Student: Which surface does the binder cover? The target is a bacterial GCN5 family acetyltransferase, and the binder is a 93-residue minibinder.

Target: MIYRRATAADIEGMFRVRFAVQENKLSDPSLVTHEICRQMIEERGAGWVCEVGGEAVGFAIVDLSKANIWALFIEPAYERKGIGRKLHDEMVAWAFGKGLRKLWLGTDPGTRAEGFYRKAGWRAIGKEANGEIKFELEKHNFTPVQEPG

Starting binder: MGFLKHYYSREYPVRLSVEDLREIAEEIAEILSRRYPGVEFSVSRNRGVIFLRAGEDYILALIARGDKVVAPYISSKYRKILDRLAKRLTLER

Predicted starting complex, target first:
């Protein structure tokens, strides 16, 4: 497994990984374009990928301008291997290193993602109008996993 | 959560290979190029996913899943023509 910073060249693989994740099919058309992804990865924030055999199997993206976890997705066949937590911790450490004191995200209730964020120290602060749980993580509550390599 | 949080999906009950889907996407690109001559349409493949772009913008994705074809993404900008073409070309194959 190789963990590295994402570039615009990874955007197509990110879409592929997203389509492999459990579907949320109730939605209208996506507003996410290639250019929006490029701006998020290269200008507004940053991204990370986990590669196996030269292909992305997980990725994370933070929106620095809104202090928001924009994406964290792991291909289902690669779940429960510590990939999600490592990508999360690298992304969050980077964002706090940029001077942010707090991050937020929204996720669907009753999912594995909810449990993941609670274990990673995120605190639920309410529900959004779209039915998602809003989570916050303050810098002083961030405890990255420090496991030997 | 912003990346592809909400997306549009279609399913077509037909067994096709990834190569079949690539050929279908190329046919759609050709038809769209004639209708919108100022726009460059292109097809790419990433593992088992076929992507169609208008310029840099993804407008259609196609995946072969057993006995069906899934279009997990159809852009709102070209939706009417893409819905018609993807349905016709997958089912007529």
């Amino acid at each position: 497994m190789i963990y590295r910073r994402a570039t615009a060249a990874d955007i197509e693989g990110m879409f592929r990984v997203r389509f492999a994740v459990q579907e949320n099919k109730l939605s209208d058309p996506s507003l996410v374009t290639h250019e929006i992804c490029r701006q998020m990865i290269e200008e507004r924030g940053a991204g990370w990928v986990c590669e196996v055999g030269g292909e992305a199997v997980g990725f994370a993206i933070v929106d620095l301008s809104k202090a928001n976890i924009w994406a964290l997705f792991i291909e289902p066949a690669y779940e429960r291997k510590g990939i999600g937590r490592k990508l999360h911790d690298e992304m969050v450490a980077w964002a706090f290193g940029k001077g942010l004191r707090k991050l937020w995200l929204g996720t669907d209730p009753g999912t594995r993602a909810e449990g993941f964020y609670r274990k990673a120290g995120w605190r639920a602060i309410g529900k959004e109008a779209n039915g998602e749980i809003k989570f916050e993580l303050e810098k002083h509550n961030f405890t990255p996993v420090q496991e030997p390599g | 959560m912003g990346f592809l949080k909400h997306y549009y999906s279609r399913e077509y009950p037909v067994r096709l290979s990834v190569e079949d889907l690539r050929e279908i996407a190329e046919e759609i690109a050709e038809i769209l190029s004639r209708r919108y001559p100022g726009v460059e349409f292109s097809v790419s493949r990433n593992r088992g996913v076929i992507f169609l772009r208008a310029g840099e913008d993804y407008i259609l994705a196609l995946i072969a899943r057993g006995d069906k074809v899934v279009a997990p993404y159809i852009s709102s900008k070209y939706r009417k023509i893409l819905d018609r073409l993807a349905k016709r070309l997958t089912l007529e194959r």

Tutor: It covers a target helix bearing E12, F15, R16, R18 and F19, the long loop that follows, and strand residues including W70. All structures and binding effects here are computed, not measured in a laboratory.

Student: Where does the K5R/E30R/P72V variant land relative to the starting binder?

Tutor: Far above it in the predictions, so it becomes the parent sequence. In the binder's N-terminal loop, R5 keeps lysine's salt bridge to target E132 and adds a backbone hydrogen bond to R18. Strand residue V72 rests on target F19 as proline did, and helical position 30 has no steady contact before or after. The credit cannot be divided.

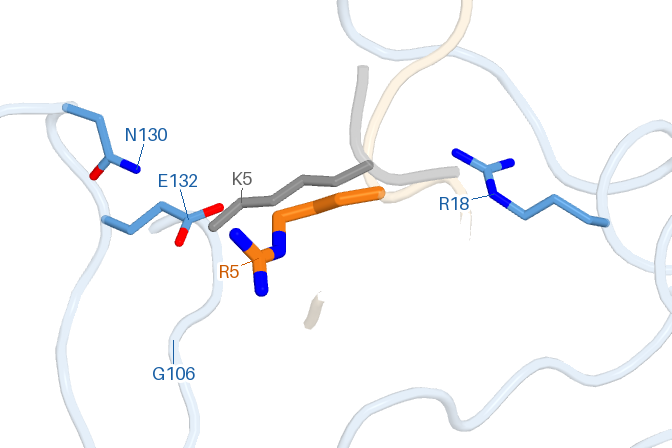
K5R near target R18, N130 and E132, with the old side chain gray, the new one orange and target residues blue. Dashes in these pictures mark polar contacts in a single prediction; the text counts only contacts that most of the models share.

Student: Does Y58F/R79H strengthen the binder's hold?

Tutor: No, predicted binding stays roughly level, and the parent sequence stands. Strand residue 58 loses its hydrogen bond to target E12 but still lies against E12 and F15. Helical position 79 loses its salt bridge to target D28. Both bonds seem dispensable, though a new salt bridge from binder R53 to E12 may compensate.

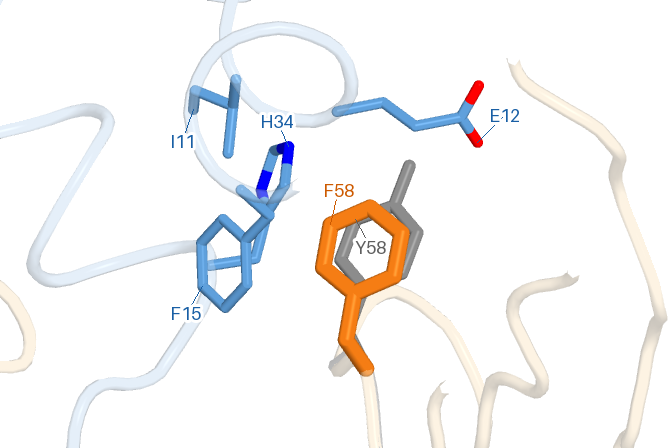
Y58F beside target E12, F15 and H34.

Student: Is F3D/R65L a gain-of-affinity pair?

Tutor: No, predicted affinity falls sharply. Binder F3 fills a largely hydrophobic target pocket including M14, F15, V32, F59 and W70, with a backbone hydrogen bond to W70. Small, charged aspartate only grazes it, a likely cost. Strand residue 65 also loses its hydrogen bond to the backbone of target F19.

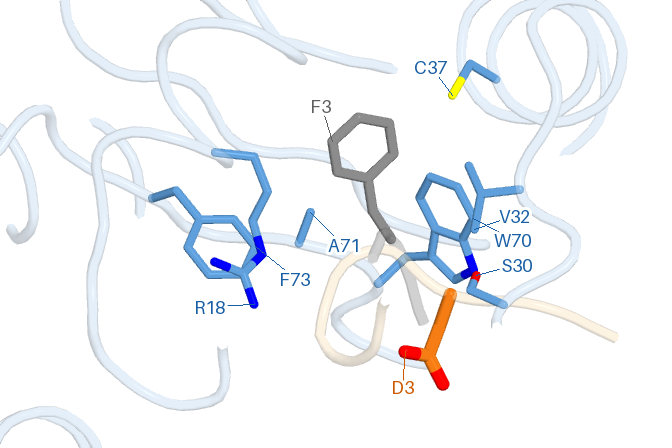
F3D near target V32, W70 and F73.

Student: After R5I/S9D/S76T, does binding go down?

Tutor: Yes, it is predicted to drop a long way. I5 gives up the salt bridge to target E132 and takes over contacts with F15 and R18 from binder L4, suggesting that the loop slips out of place. Previously unengaged positions 9 and 76 now reach target K25 and L31, without rescuing the variant.

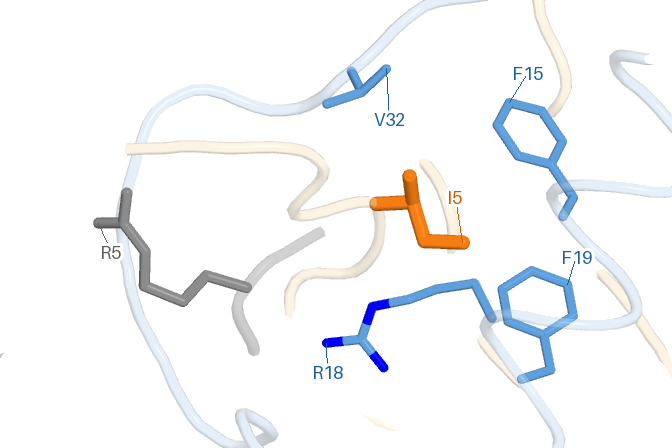
R5I near target F15, R18, F19 and V32, with the old binder laid onto the new pose.

Student: How would H6N/S76K/R79L change the interaction?

Tutor: It would weaken it greatly, by prediction. Loop residue 6 goes from glancing contacts to a backbone hydrogen bond with target S30, K76 finds no steady partner, and L79 loses target D28. That salt bridge seemed dispensable earlier, so lost hydrogen bonds from binder D57 and R65 may matter more. The cause is unclear.

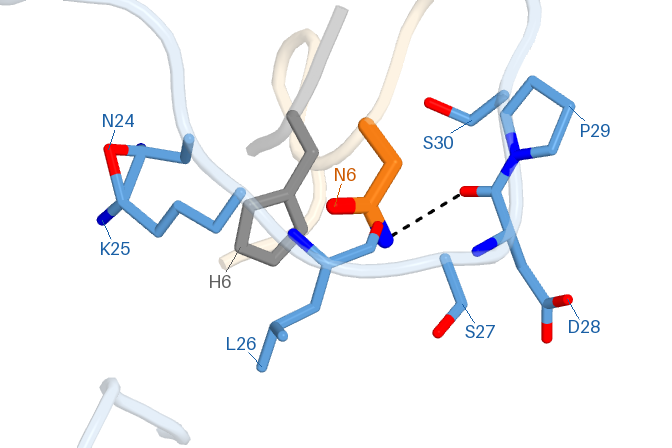
H6N along the target loop from N24 to S30.

Student: Where does M1E/N46D/D57E land relative to the parent sequence?

Tutor: Below it in predicted binding. Strand residue N46 hydrogen-bonds to target E12 and R16. Aspartate pairs with R16 but sits near the negative E12 and E55, which probably repel it. E57 loses the hydrogen bond to the backbone of target H34, while terminal E1 gains a salt bridge to target K66.

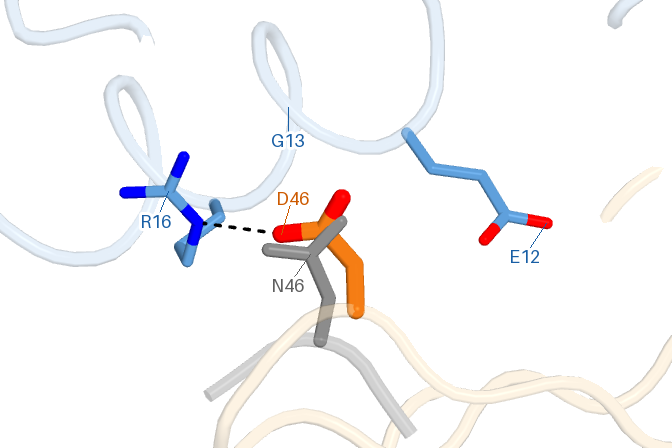
N46D beside target E12, G13 and R16.

Student: Does L4Y/E56H/V72I tighten binding?

Tutor: No, modelled binding gets weaker. L4 nestles among target F15, R18, F19 and V32. Tyrosine adds a hydrogen bond to the V32 backbone but no longer presses against R18 or F19, so it may fit less snugly. Loop residue 56 loosens against target H34, while I72 still meets F19.

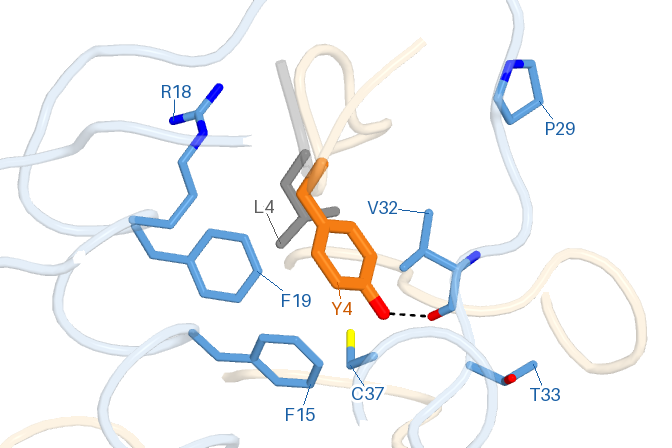
L4Y among target F15, R18, F19 and V32.

Student: Does Y7E/Y58K gain affinity?

Tutor: No, predicted affinity is far lower, and no reliable bound arrangement emerges. In the parent sequence, Y7 lies against target R18, F19 and E23, and Y58 against E12 and F15. Trading both rings for charged chains plausibly removes important packing, but the new contacts are unknown.

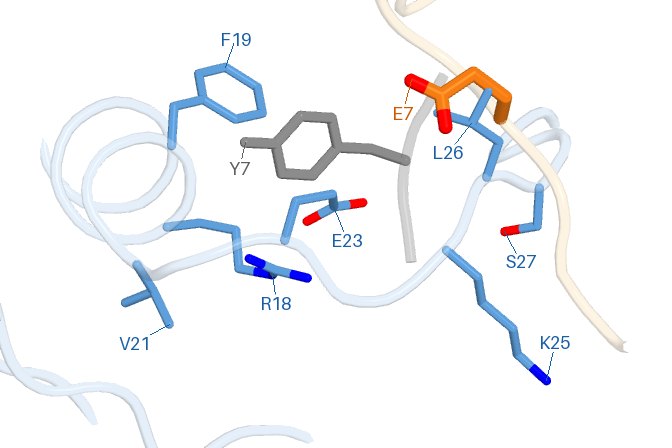
Y7E near target R18, F19 and E23, with the variant laid onto the earlier design's pose.

Student: Does binding fall after E56Y/D57E/S75D?

Tutor: Yes, the computed binding falls. Y56 only brushes target H34, where glutamate sat against it. E57 leaves target T33 but hydrogen-bonds to the backbones of H34 and E35, and loop position 75 remains peripheral. These contacts don't clearly explain the decline.

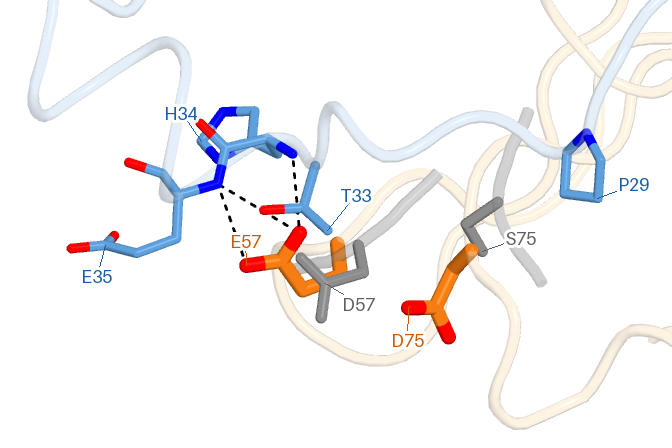
D57E and S75D near target P29, T33, H34 and E35.

Student: How would G2R/Y8F affect the interaction?

Tutor: It is expected to strengthen it, and this becomes the parent sequence. Glycine hardly reaches target W70, whereas R2 lies against W70 and W104 and makes a backbone hydrogen bond to W70. Arginine's long, flat-ended side chain suits aromatic surfaces. Strand residue 8 trades a backbone hydrogen bond to target S27 for packing on P29. Either substitution could contribute.

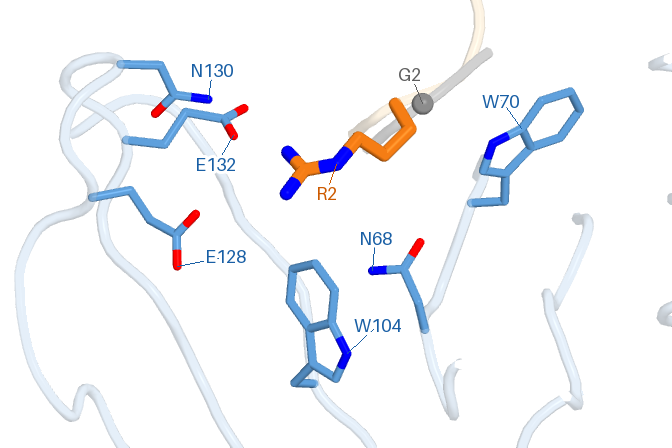
G2R near target W70, W104 and E132.

Student: Where does R2E/F8Y land?

Tutor: Far below the parent sequence in the predictions. E2 keeps target W70 but loses W104, and Y8 only skims P29. Binder R5 also loses its hydrogen bond to target R18. Since Y8 merely restores the earlier residue, glutamate is the likelier cause, perhaps through repulsion from target E128 and E132.

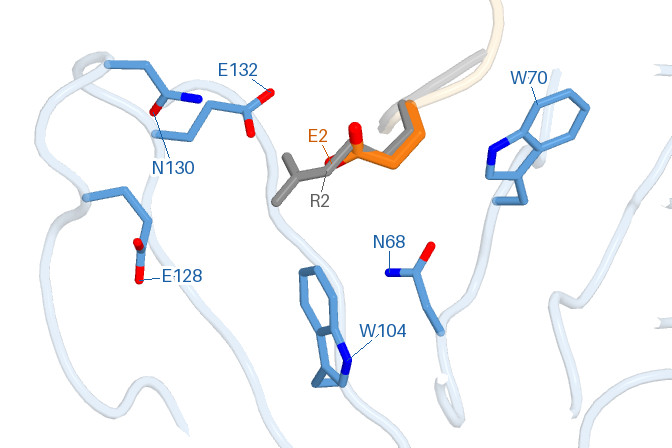
R2E near target W70, W104, E128 and E132.

Student: Does H6N/F51L/S75N strengthen the hold?

Tutor: No, predicted binding is much weaker, with no trustworthy placement of the binder. H6 and S75 make only light contacts, whereas strand residue F51 covers target E12, F15 and R16. Losing that ring may hurt, but H6N also appears in an earlier poor variant.

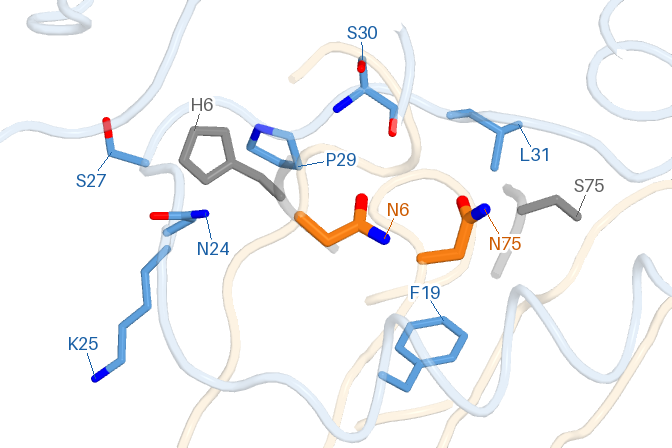
H6N and S75N near target S27, P29 and S30.

Student: Is F51Y/I74W a gain in affinity?

Tutor: No, it brings a large predicted loss. Y51 hydrogen-bonds to the backbone of target E12 but leaves R16, as does binder N46. Loop residue 74 keeps target F15 and F19 and adds a hydrogen bond to the V32 backbone. The contacts explain little, though the larger side chains may crowd the helix.

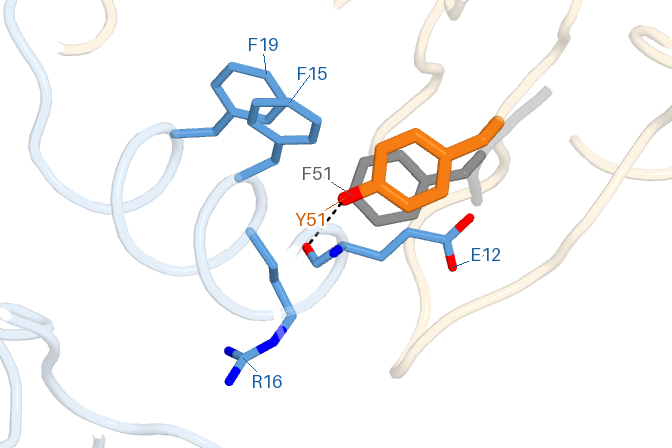
F51Y against target E12, F15, R16 and F19.

Student: After R47Y/V49A, does binding go down?

Tutor: No, it is predicted to go up, and these substitutions are carried forward. Loop residue R47 has a salt bridge to target E75 but sits close to the positive R16. Neutral tyrosine gives up that bridge, stays against R16 and hydrogen-bonds to the backbones of target G53, G54 and E55. Relief of repulsion plausibly helps, though strand residue 49, still touching R16 as alanine, may contribute.

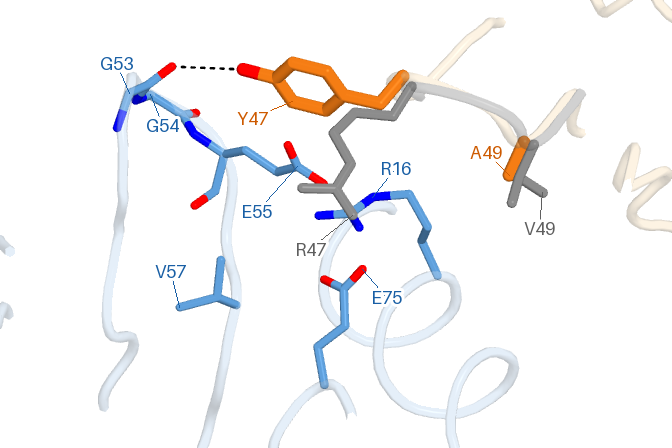
R47Y and V49A near target R16, G53, G54 and E55.

Student: How would F3I/R5M/Y7L change the interaction?

Tutor: The prediction is a severe weakening, with no dependable binding geometry. Gone are the F3 ring in the target pocket, the R5 charge facing target E132 and the Y7 ring against R18 and F19. Hydrophobicity alone seems insufficient for this loop.

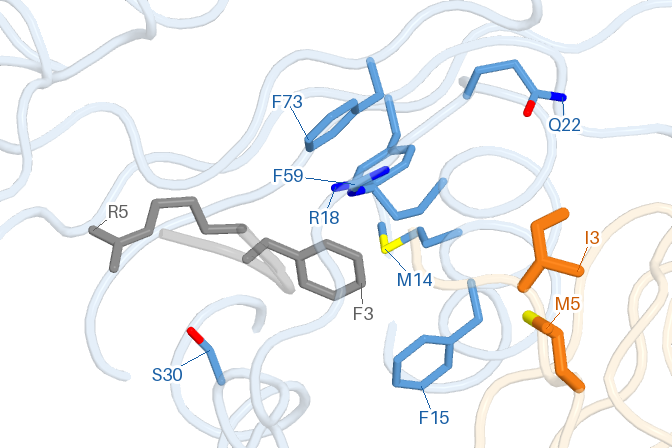
F3I and R5M near target M14, F15, R18 and F59, with the variant laid onto the earlier design's pose.

Student: Which design is best overall, and what does this target want?

Tutor: The R47Y/V49A variant, which also carries K5R/E30R/P72V and G2R/Y8F. It is predicted to bind far better than the start, with a confidently modelled interface.

Final binder: MRFLRHYFSREYPVRLSVEDLREIAEEIARILSRRYPGVEFSVSRNYGAIFLRAGEDYILALIARGDKVVAVYISSKYRKILDRLAKRLTLER

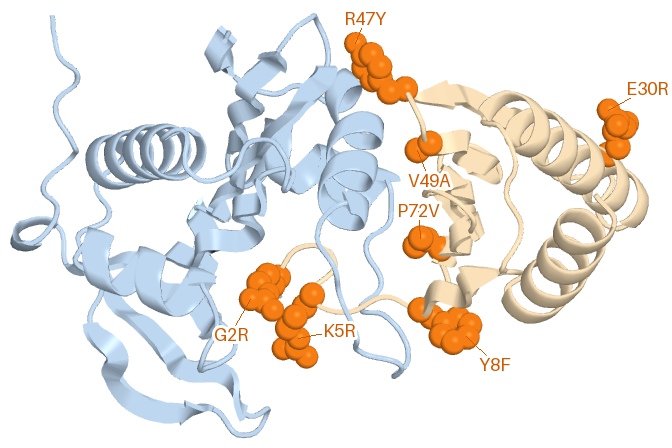
The final complex, with the target pale blue, the binder pale orange and side chains that differ from the start as orange spheres.

Tutor: The predictions favor a binder loop with phenylalanine at 3 in the pocket by target W70, leucine at 4 and tyrosine at 7 against R18 and F19, and arginines at 2 and 5 near E132. Along the target helix, they favor aromatic rings at binder positions 51 and 58 over E12 and F15, aliphatic residues at 72 and 74 on F19, and neutral hydrogen-bonding residues at 46 and 47 beside R16.

They disfavor acids at binder positions 2, 3, 7 and 46, hydrophobic replacements at 5, and extra bulk at 4, 51 and 74. Because these substitutions come in groups, each single-position preference remains an inference.